The target is a bacterial peptide chain release factor 3 C-terminal domain-containing protein.

Target sequence: MGLHDTGNFKIGDTFTEGEKLKFTGIPSFAPEQFRYIENADPLKFKQLAKGVDQLMDEGVAQLFVSSLNGRKIIGTVGALQFEVIQYRLEHEYNAACRWEPISIYKACWIESDNAAQLADFKRRKHTNMAVDKHGRDVFLADTSYGLALAQENFKDIRFHFTSEF

Starting minibinder: SSELEQVLQALEALAARSGSVEEVLAAVLRRKREVEEAAGGRSTPEVRRARRMLANQQITVQARPSLRALKKFLAYARRRLDAQ

This is the structural model for those sequences.
Amino acid sequence: MGLHDTGNFKIGDTFTEGEKLKFTGIPSFAPEQFRYIENADPLKFKQLAKGVDQLMDEGVAQLFVSSLNGRKIIGTVGALQFEVIQYRLEHEYNAACRWEPISIYKACWIESDNAAQLADFKRRKHTNMAVDKHGRDVFLADTSYGLALAQENFKDIRFHFTSEF
Amino acid sequence: SSELEQVLQALEALAARSGSVEEVLAAVLRRKREVEEAAGGRSTPEVRRARRMLANQQITVQARPSLRALKKFLAYARRRLDAQ
């Protein structure tokens, strides 16, 4: 099957897949903890932006951009990953960050075949909306009660709790 | 925090007794399987905490190319925790 065309397509795909897997060898997990990431060195904005972008591509944590204030939010499975990110920014990208608290219960990737309901949800929940690195709509629920109410009131919206759906 | 301290302590202990980062990862994955088997499908607060802590360990280890790199990171993280 691949033997007839092995020379042109599979070699290129194999290198790309191998490099991608090496950089993204960490499975995507549902984020459990959230913090704002802020630049701590005014001379290093570009280095920080590059480092965050590349670290999120590796799947070490997840990046959200708040629709309310445009600030960057990092979601992790646990508190140690904030230290991992900070360490790598410092040692691999010559950048510095600091963390600020945010009250988020869960991140939910939302989608719907009902475009009107999705637009209504995004409008009504604007202060809790974000986009991920790929431009997908994310609802950053403040509380478990608020999430349950959102699910009850918007039954045509599918709420996913990982970025893999 | 107690959870961060426990995660760090667990990785420090695994790194100290392992010959490679692959051995540390295998130990974390083994413990994850043991937790799921003991839980039997239940999702209590204790099980969710264990899952979170072990996922944190797994991702931390997978982000390091070698045992030396893992140990350097753990020393950094320990210094940060102790300064608080």

All structures and effects on binding here are computed predictions, not measurements.

## Round 1: Q62F and K72F

Problem: Are the binder mutations Q62F and K72F deleterious to binding?

Solution: Yes, severely, in the prediction. Binder Gln62 rests against target Ile26, while Lys72 only grazes target Tyr87. With both phenylalanines the binder cannot be placed reliably, and neither can be blamed alone. The starting sequence remains the working design.

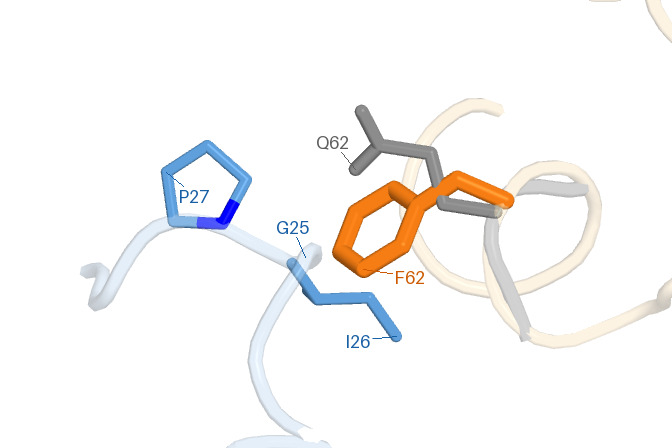
Q62F overlaid on the earlier pose, with the old side chain gray, the new one orange, and target Gly25, Ile26 and Pro27 blue. Only one of the repeated predictions is pictured each time, with dashes for its possible hydrogen bonds; the discussion ignores those that don't recur across predictions.

## Round 2: E3Q

Problem: With E3Q, is binding tightened or loosened?

Solution: Greatly loosened, by the look of the prediction, and no dependable pose remains. Glu3, in binder helix 1, has no stable target contact, so contacts do not explain the loss.

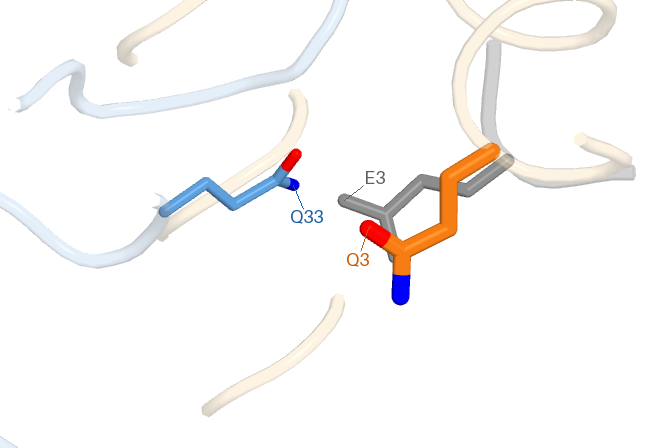
E3Q overlaid on the earlier pose, with target Gln33.

## Round 3: L29E and E37R

Problem: If L29E and E37R go into the binder, is the complex more or less stable?

Solution: More stable, as modelled, and both join the working design. Neither helix 2 position engages the target steadily before or after, so the effect may be indirect. The pose shifts: binder Thr60 meets target Val84, Arg64 forms a salt bridge with target Glu92, and Asn56 moves a hydrogen bond from target Gln81 to the Leu80 backbone.

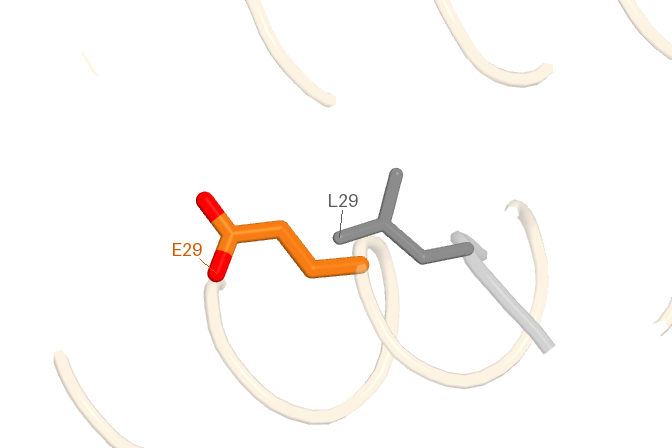
L29E, with no target residue near enough to draw.

## Round 4: L11Y and R80Q

Problem: Are L11Y and R80Q deleterious to binding?

Solution: Yes, predicted binding falls steeply, leaving no trustworthy pose. Binder Leu11 only brushes target Leu80, but Arg80, in helix 4, forms a salt bridge with target Glu83 and a hydrogen bond with Gln86. Losing that charge is a plausible cause, though the bulkier tyrosine may contribute.

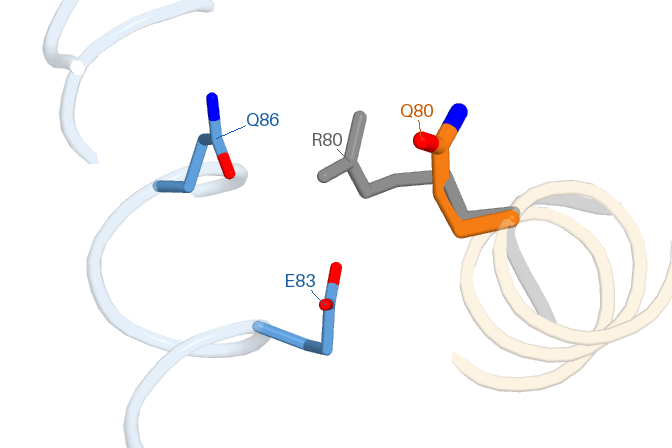
R80Q overlaid on the earlier pose, with target Glu83 and Gln86.

## Round 5: Q62V and K72F

Problem: Do Q62V and K72F tighten or loosen binding?

Solution: They are predicted to loosen it sharply. In the working design, Gln62 lies against target Met1 and Lys72 skims target Tyr87; the variant has no reliable placement. Sharing K72F with round 1 makes that mutation a suspect, but both rounds also remove Gln62.

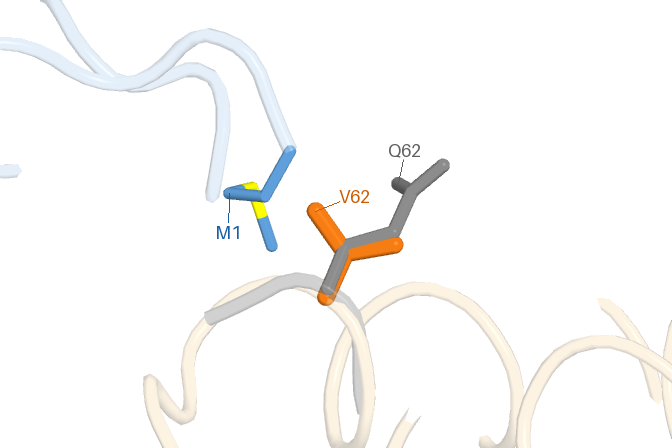
Q62V overlaid on the earlier pose, with target Met1.

## Round 6: L4M and N56S

Problem: With L4M and N56S in the binder, is the complex more or less stable?

Solution: Much more stable, as computed, and both are kept. Binder Met4 covers target Ala79 and Leu80, like the leucine it replaces. In helix 3, Ser56 gives up asparagine's contacts with target Gly78 and Leu80 and hydrogen-bonds to Gln81 as the pose shifts. A smaller residue may fit better here, but the credit belongs to the pair.

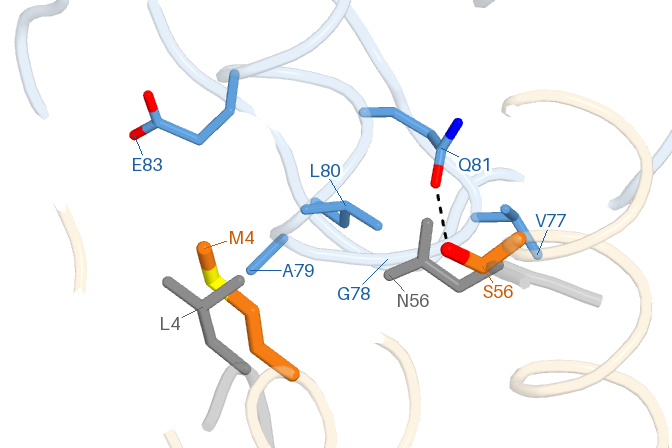
N56S and L4M, with target Val77 through Gln81 and Glu83.

## Round 7: F73Y

Problem: Is F73Y deleterious to binding?

Solution: Yes, the predicted loss is large, and the binder's position becomes uncertain. Phe73, in binder helix 4, nestles among target Leu80, Glu83, Val84 and Tyr87. Tyrosine adds just a hydroxyl, which may lack room or a hydrogen-bond partner in this mostly nonpolar patch.

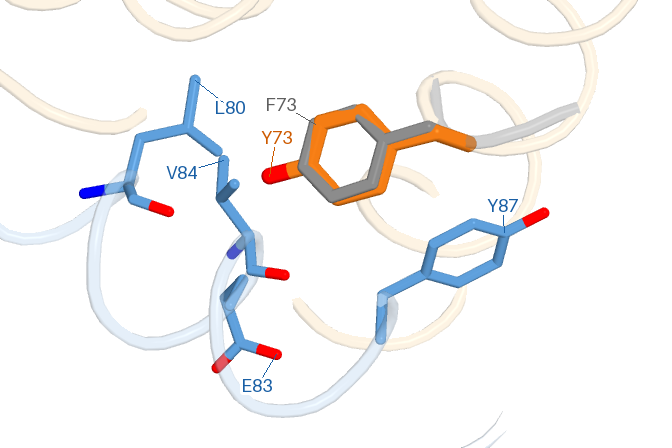
F73Y overlaid on the earlier pose, with target Leu80, Glu83, Val84 and Tyr87.

## Round 8: S56D and Y76L

Problem: With S56D and Y76L, is binding tightened or loosened?

Solution: Much loosened, in the prediction. Binder Asp56 keeps serine's bond to target Gln81 and adds hydrogen bonds to the backbone of Ala79 through Gln81, while Leu76 still touches target Tyr87. However, the pose shifts and binder Ile59 leaves target Val60. Burying a charge may cost more than the new bonds repay, although Y76L could also be responsible.

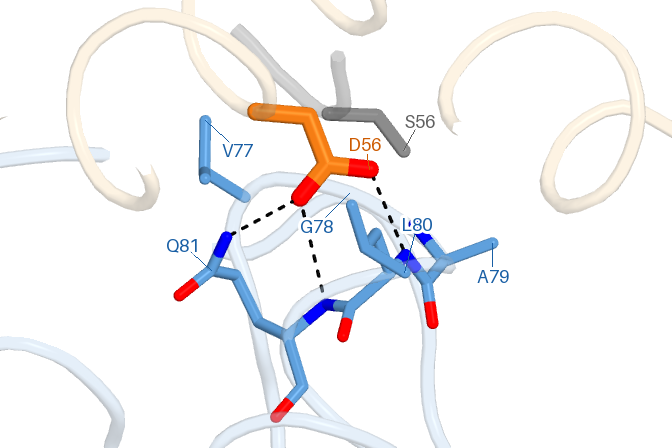
S56D, with target Val77 through Gln81.

## Round 9: Y76W

Problem: If Y76W goes into the binder, is the complex more or less stable?

Solution: About equally stable, as modelled, so Tyr76 stays. Tryptophan reaches beyond target Tyr87 to Glu83, Gln86 and His91, but the pose moves and binder Arg80 loses its packing against Glu83. These changes may cancel.

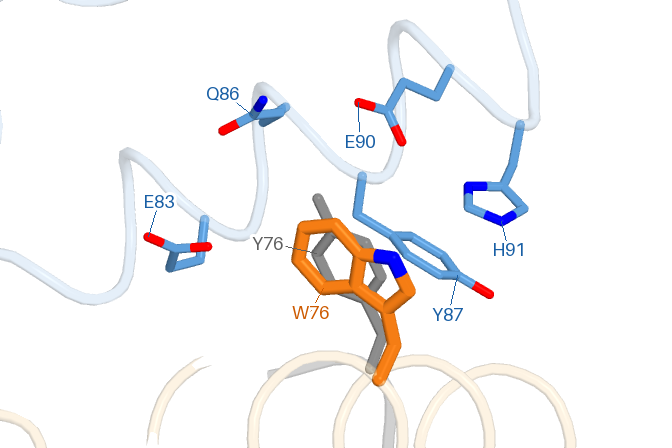
Y76W, with the old binder overlaid on the new pose beside target Glu83, Gln86, Tyr87, Glu90 and His91.

## Round 10: R80Y

Problem: Is R80Y deleterious to binding?

Solution: Yes, strongly so in the prediction, with no credible pose. Tyrosine cannot reproduce the salt bridge from binder Arg80 to target Glu83. This single mutation supports the suspicion from round 4 that a positive charge matters here.

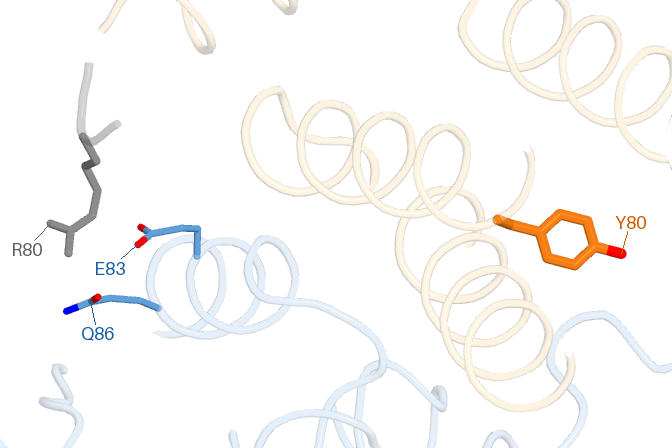
R80Y overlaid on the earlier pose, with target Glu83 and Gln86.

## Round 11: R64F

Problem: Does R64F tighten or loosen binding?

Solution: It tightens predicted binding and enters the working design. Arg64, in a binder loop, pairs with target Glu92 but also sits against the positive Arg88. Phenylalanine instead lies on target Val84, Tyr87 and Arg88, and the backbone of binder Ala63 gains a hydrogen bond to Arg88. Less repulsion and more nonpolar contact probably outweigh the lost salt bridge.

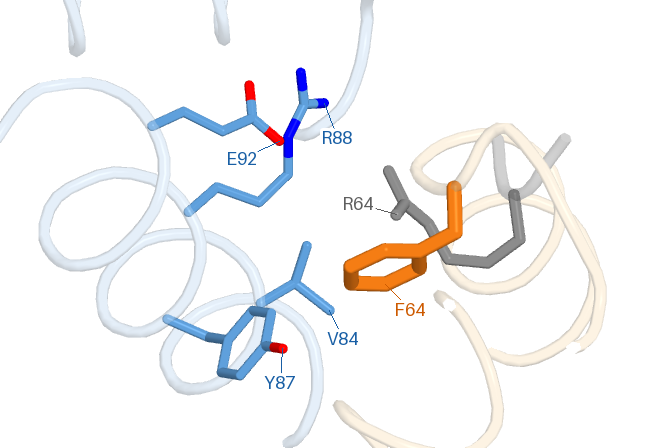
R64F, with target Val84, Tyr87, Arg88 and Glu92.

## Round 12: F73L

Problem: With F73L in the binder, is the complex more or less stable?

Solution: Computed stability hardly changes, and Phe73 stays. Leucine keeps target Val84 and Tyr87 but loses Leu80 and Glu83, while binder Ala77 picks up Glu83. The site seems to tolerate a smaller hydrophobic residue better than an added hydroxyl.

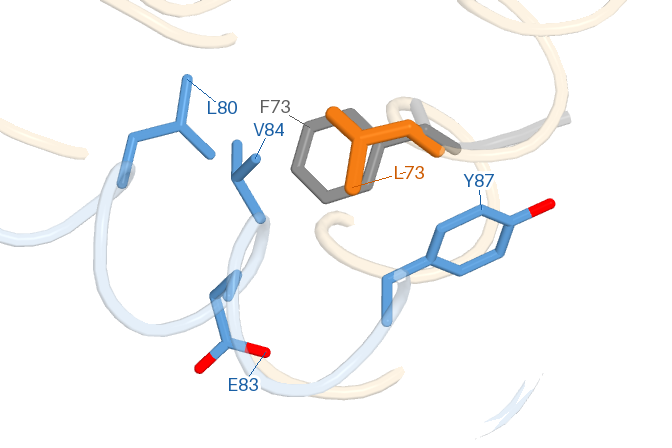
F73L, with target Leu80, Glu83, Val84 and Tyr87.

## Round 13: R52G and K72R

Problem: Are R52G and K72R deleterious to binding?

Solution: No, the pair is predicted to be neutral, and is not kept. Glycine removes binder Arg52's contact with target Glu32, suggesting that it is dispensable. Arg72, like lysine, scarcely reaches target Tyr87.

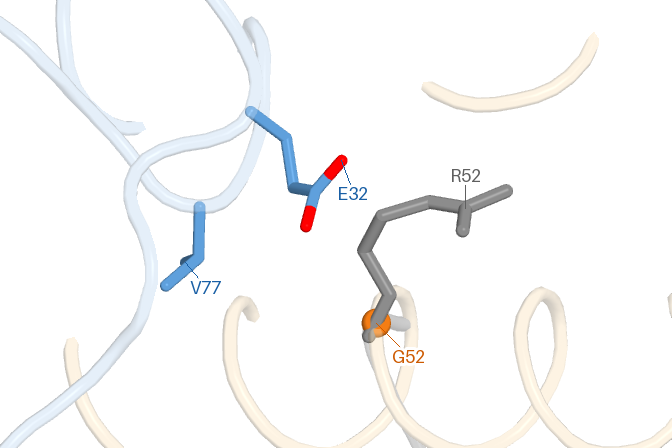
R52G, with target Glu32 and Val77.

## Round 14: M4D and S56A

Problem: With M4D and S56A, is binding tightened or loosened?

Solution: Seemingly neither, as modelled, so the working design stands. Binder Asp4 loses target Leu80 but hydrogen-bonds to Gln33 and the Ala79 backbone. Ala56 lacks serine's hydroxyl and bonds to target Gln81 through its own backbone. The new polar contacts may offset the losses.

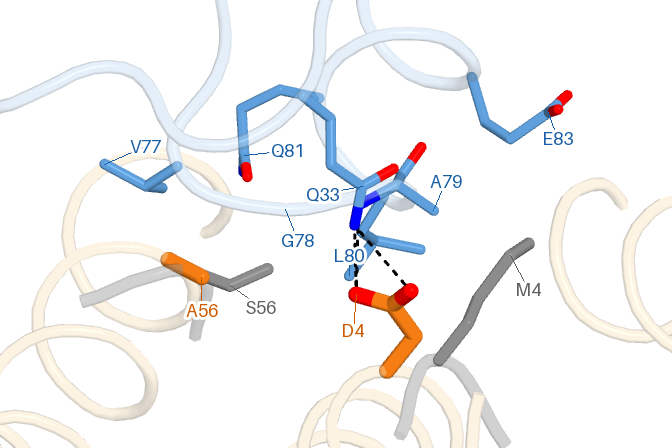
M4D and S56A, with target Gln33, Val77 through Gln81, and Glu83.

## Round 15: R52K and K72T

Problem: If R52K and K72T go in, is the complex more or less stable?

Solution: About equally stable in the prediction, and neither is adopted. Binder Lys52 preserves arginine's charge and its contact with target Glu32, while position 72 remains at the fringe of target Tyr87.

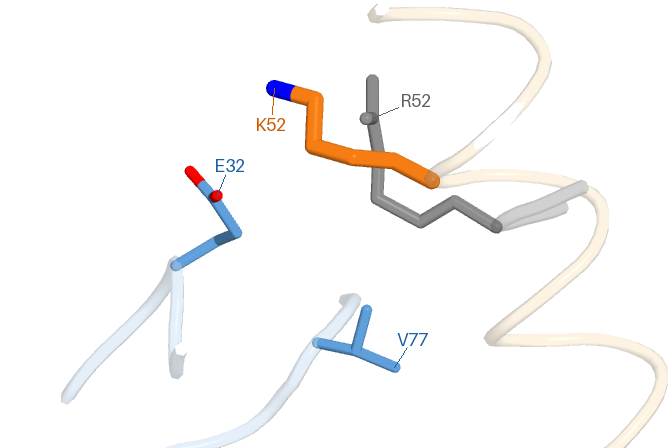
R52K, with target Glu32 and Val77.

## Round 16: A63M and Y76R

Problem: Are A63M and Y76R deleterious to binding?

Solution: No, their computed effect is neutral, and they are set aside. Binder Met63 keeps the backbone bond to target Arg88 and adds contact with Glu58, Val60 and Val84. Arg76 retains target Tyr87 and gains a salt bridge to Glu90. The contacts do not explain why no benefit follows.

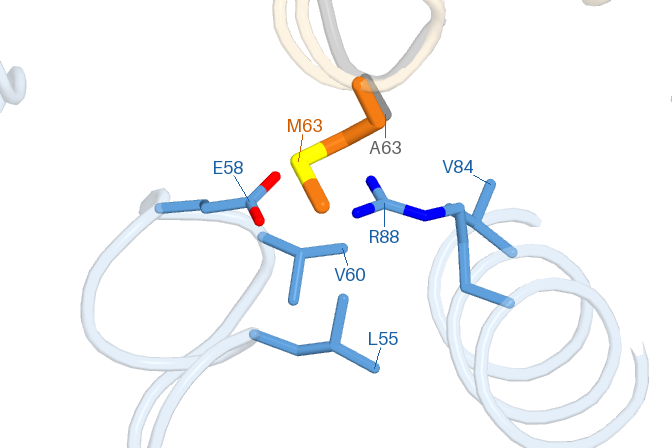
A63M, with target Leu55, Glu58, Val60, Val84 and Arg88.

## Round 17: K72I

Problem: With K72I, is binding tightened or loosened?

Solution: Neither, by the look of the prediction, so Lys72 stays. Both side chains only graze target Tyr87, and the charge appears unnecessary.

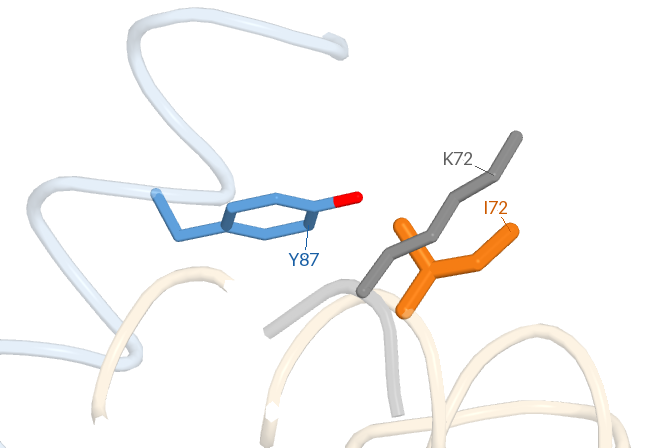
K72I, with target Tyr87.

## Round 18: Y76W

Problem: If Y76W goes into a binder that now carries Phe64, is the complex more or less stable?

Solution: Again about equally stable, as modelled, and Tyr76 stays. Tryptophan adds target Glu83, Gln86 and His91 to the Tyr87 contact, while binder Arg80 loses packing against Glu83, apparently the same trade as in round 9.

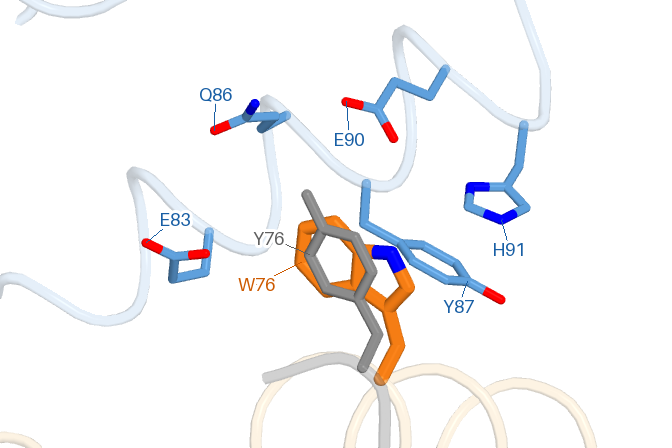
Y76W, with target Glu83, Gln86, Tyr87, Glu90 and His91.

## What the target wants

The best design carries L4M, L29E, E37R, N56S and R64F. Its interface is confidently modelled, and its predicted binding is far better than at the start.

Final sequence: SSEMEQVLQALEALAARSGSVEEVLAAVERRKREVERAAGGRSTPEVRRARRMLASQQITVQAFPSLRALKKFLAYARRRLDAQ

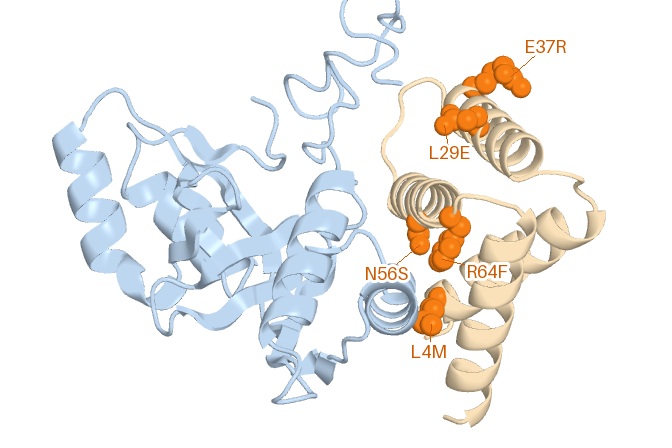
The whole final complex, with the target pale blue, the binder pale orange and the mutated side chains as orange spheres.

The predictions favor nonpolar cover for the target helix bearing Leu80, Val84 and Tyr87, with phenylalanine at binder position 64 and phenylalanine or leucine at 73. Around this core, binder Met4 lies on target Ala79 and Leu80, and Ile59 on target Phe29 and Val60. Binder Ser56 and Thr60 hydrogen-bond to target Gln81, though positions 59 and 60 are untested.

The predictions also favor arginine at binder position 80, opposite target Glu83, and, on evidence from paired mutations only, a small uncharged residue at 56. Binder positions 4, 52, 72 and 76 accept several side chains, and extra contacts alone do not ensure better predicted binding.

The binder changes they disfavor are tyrosine at 73, replacement of Arg80, a return to arginine at 64 beside target Arg88, and, for unexplained reasons, E3Q. They also argue against S56D combined with Y76L, and K72F combined with a hydrophobic replacement for Gln62.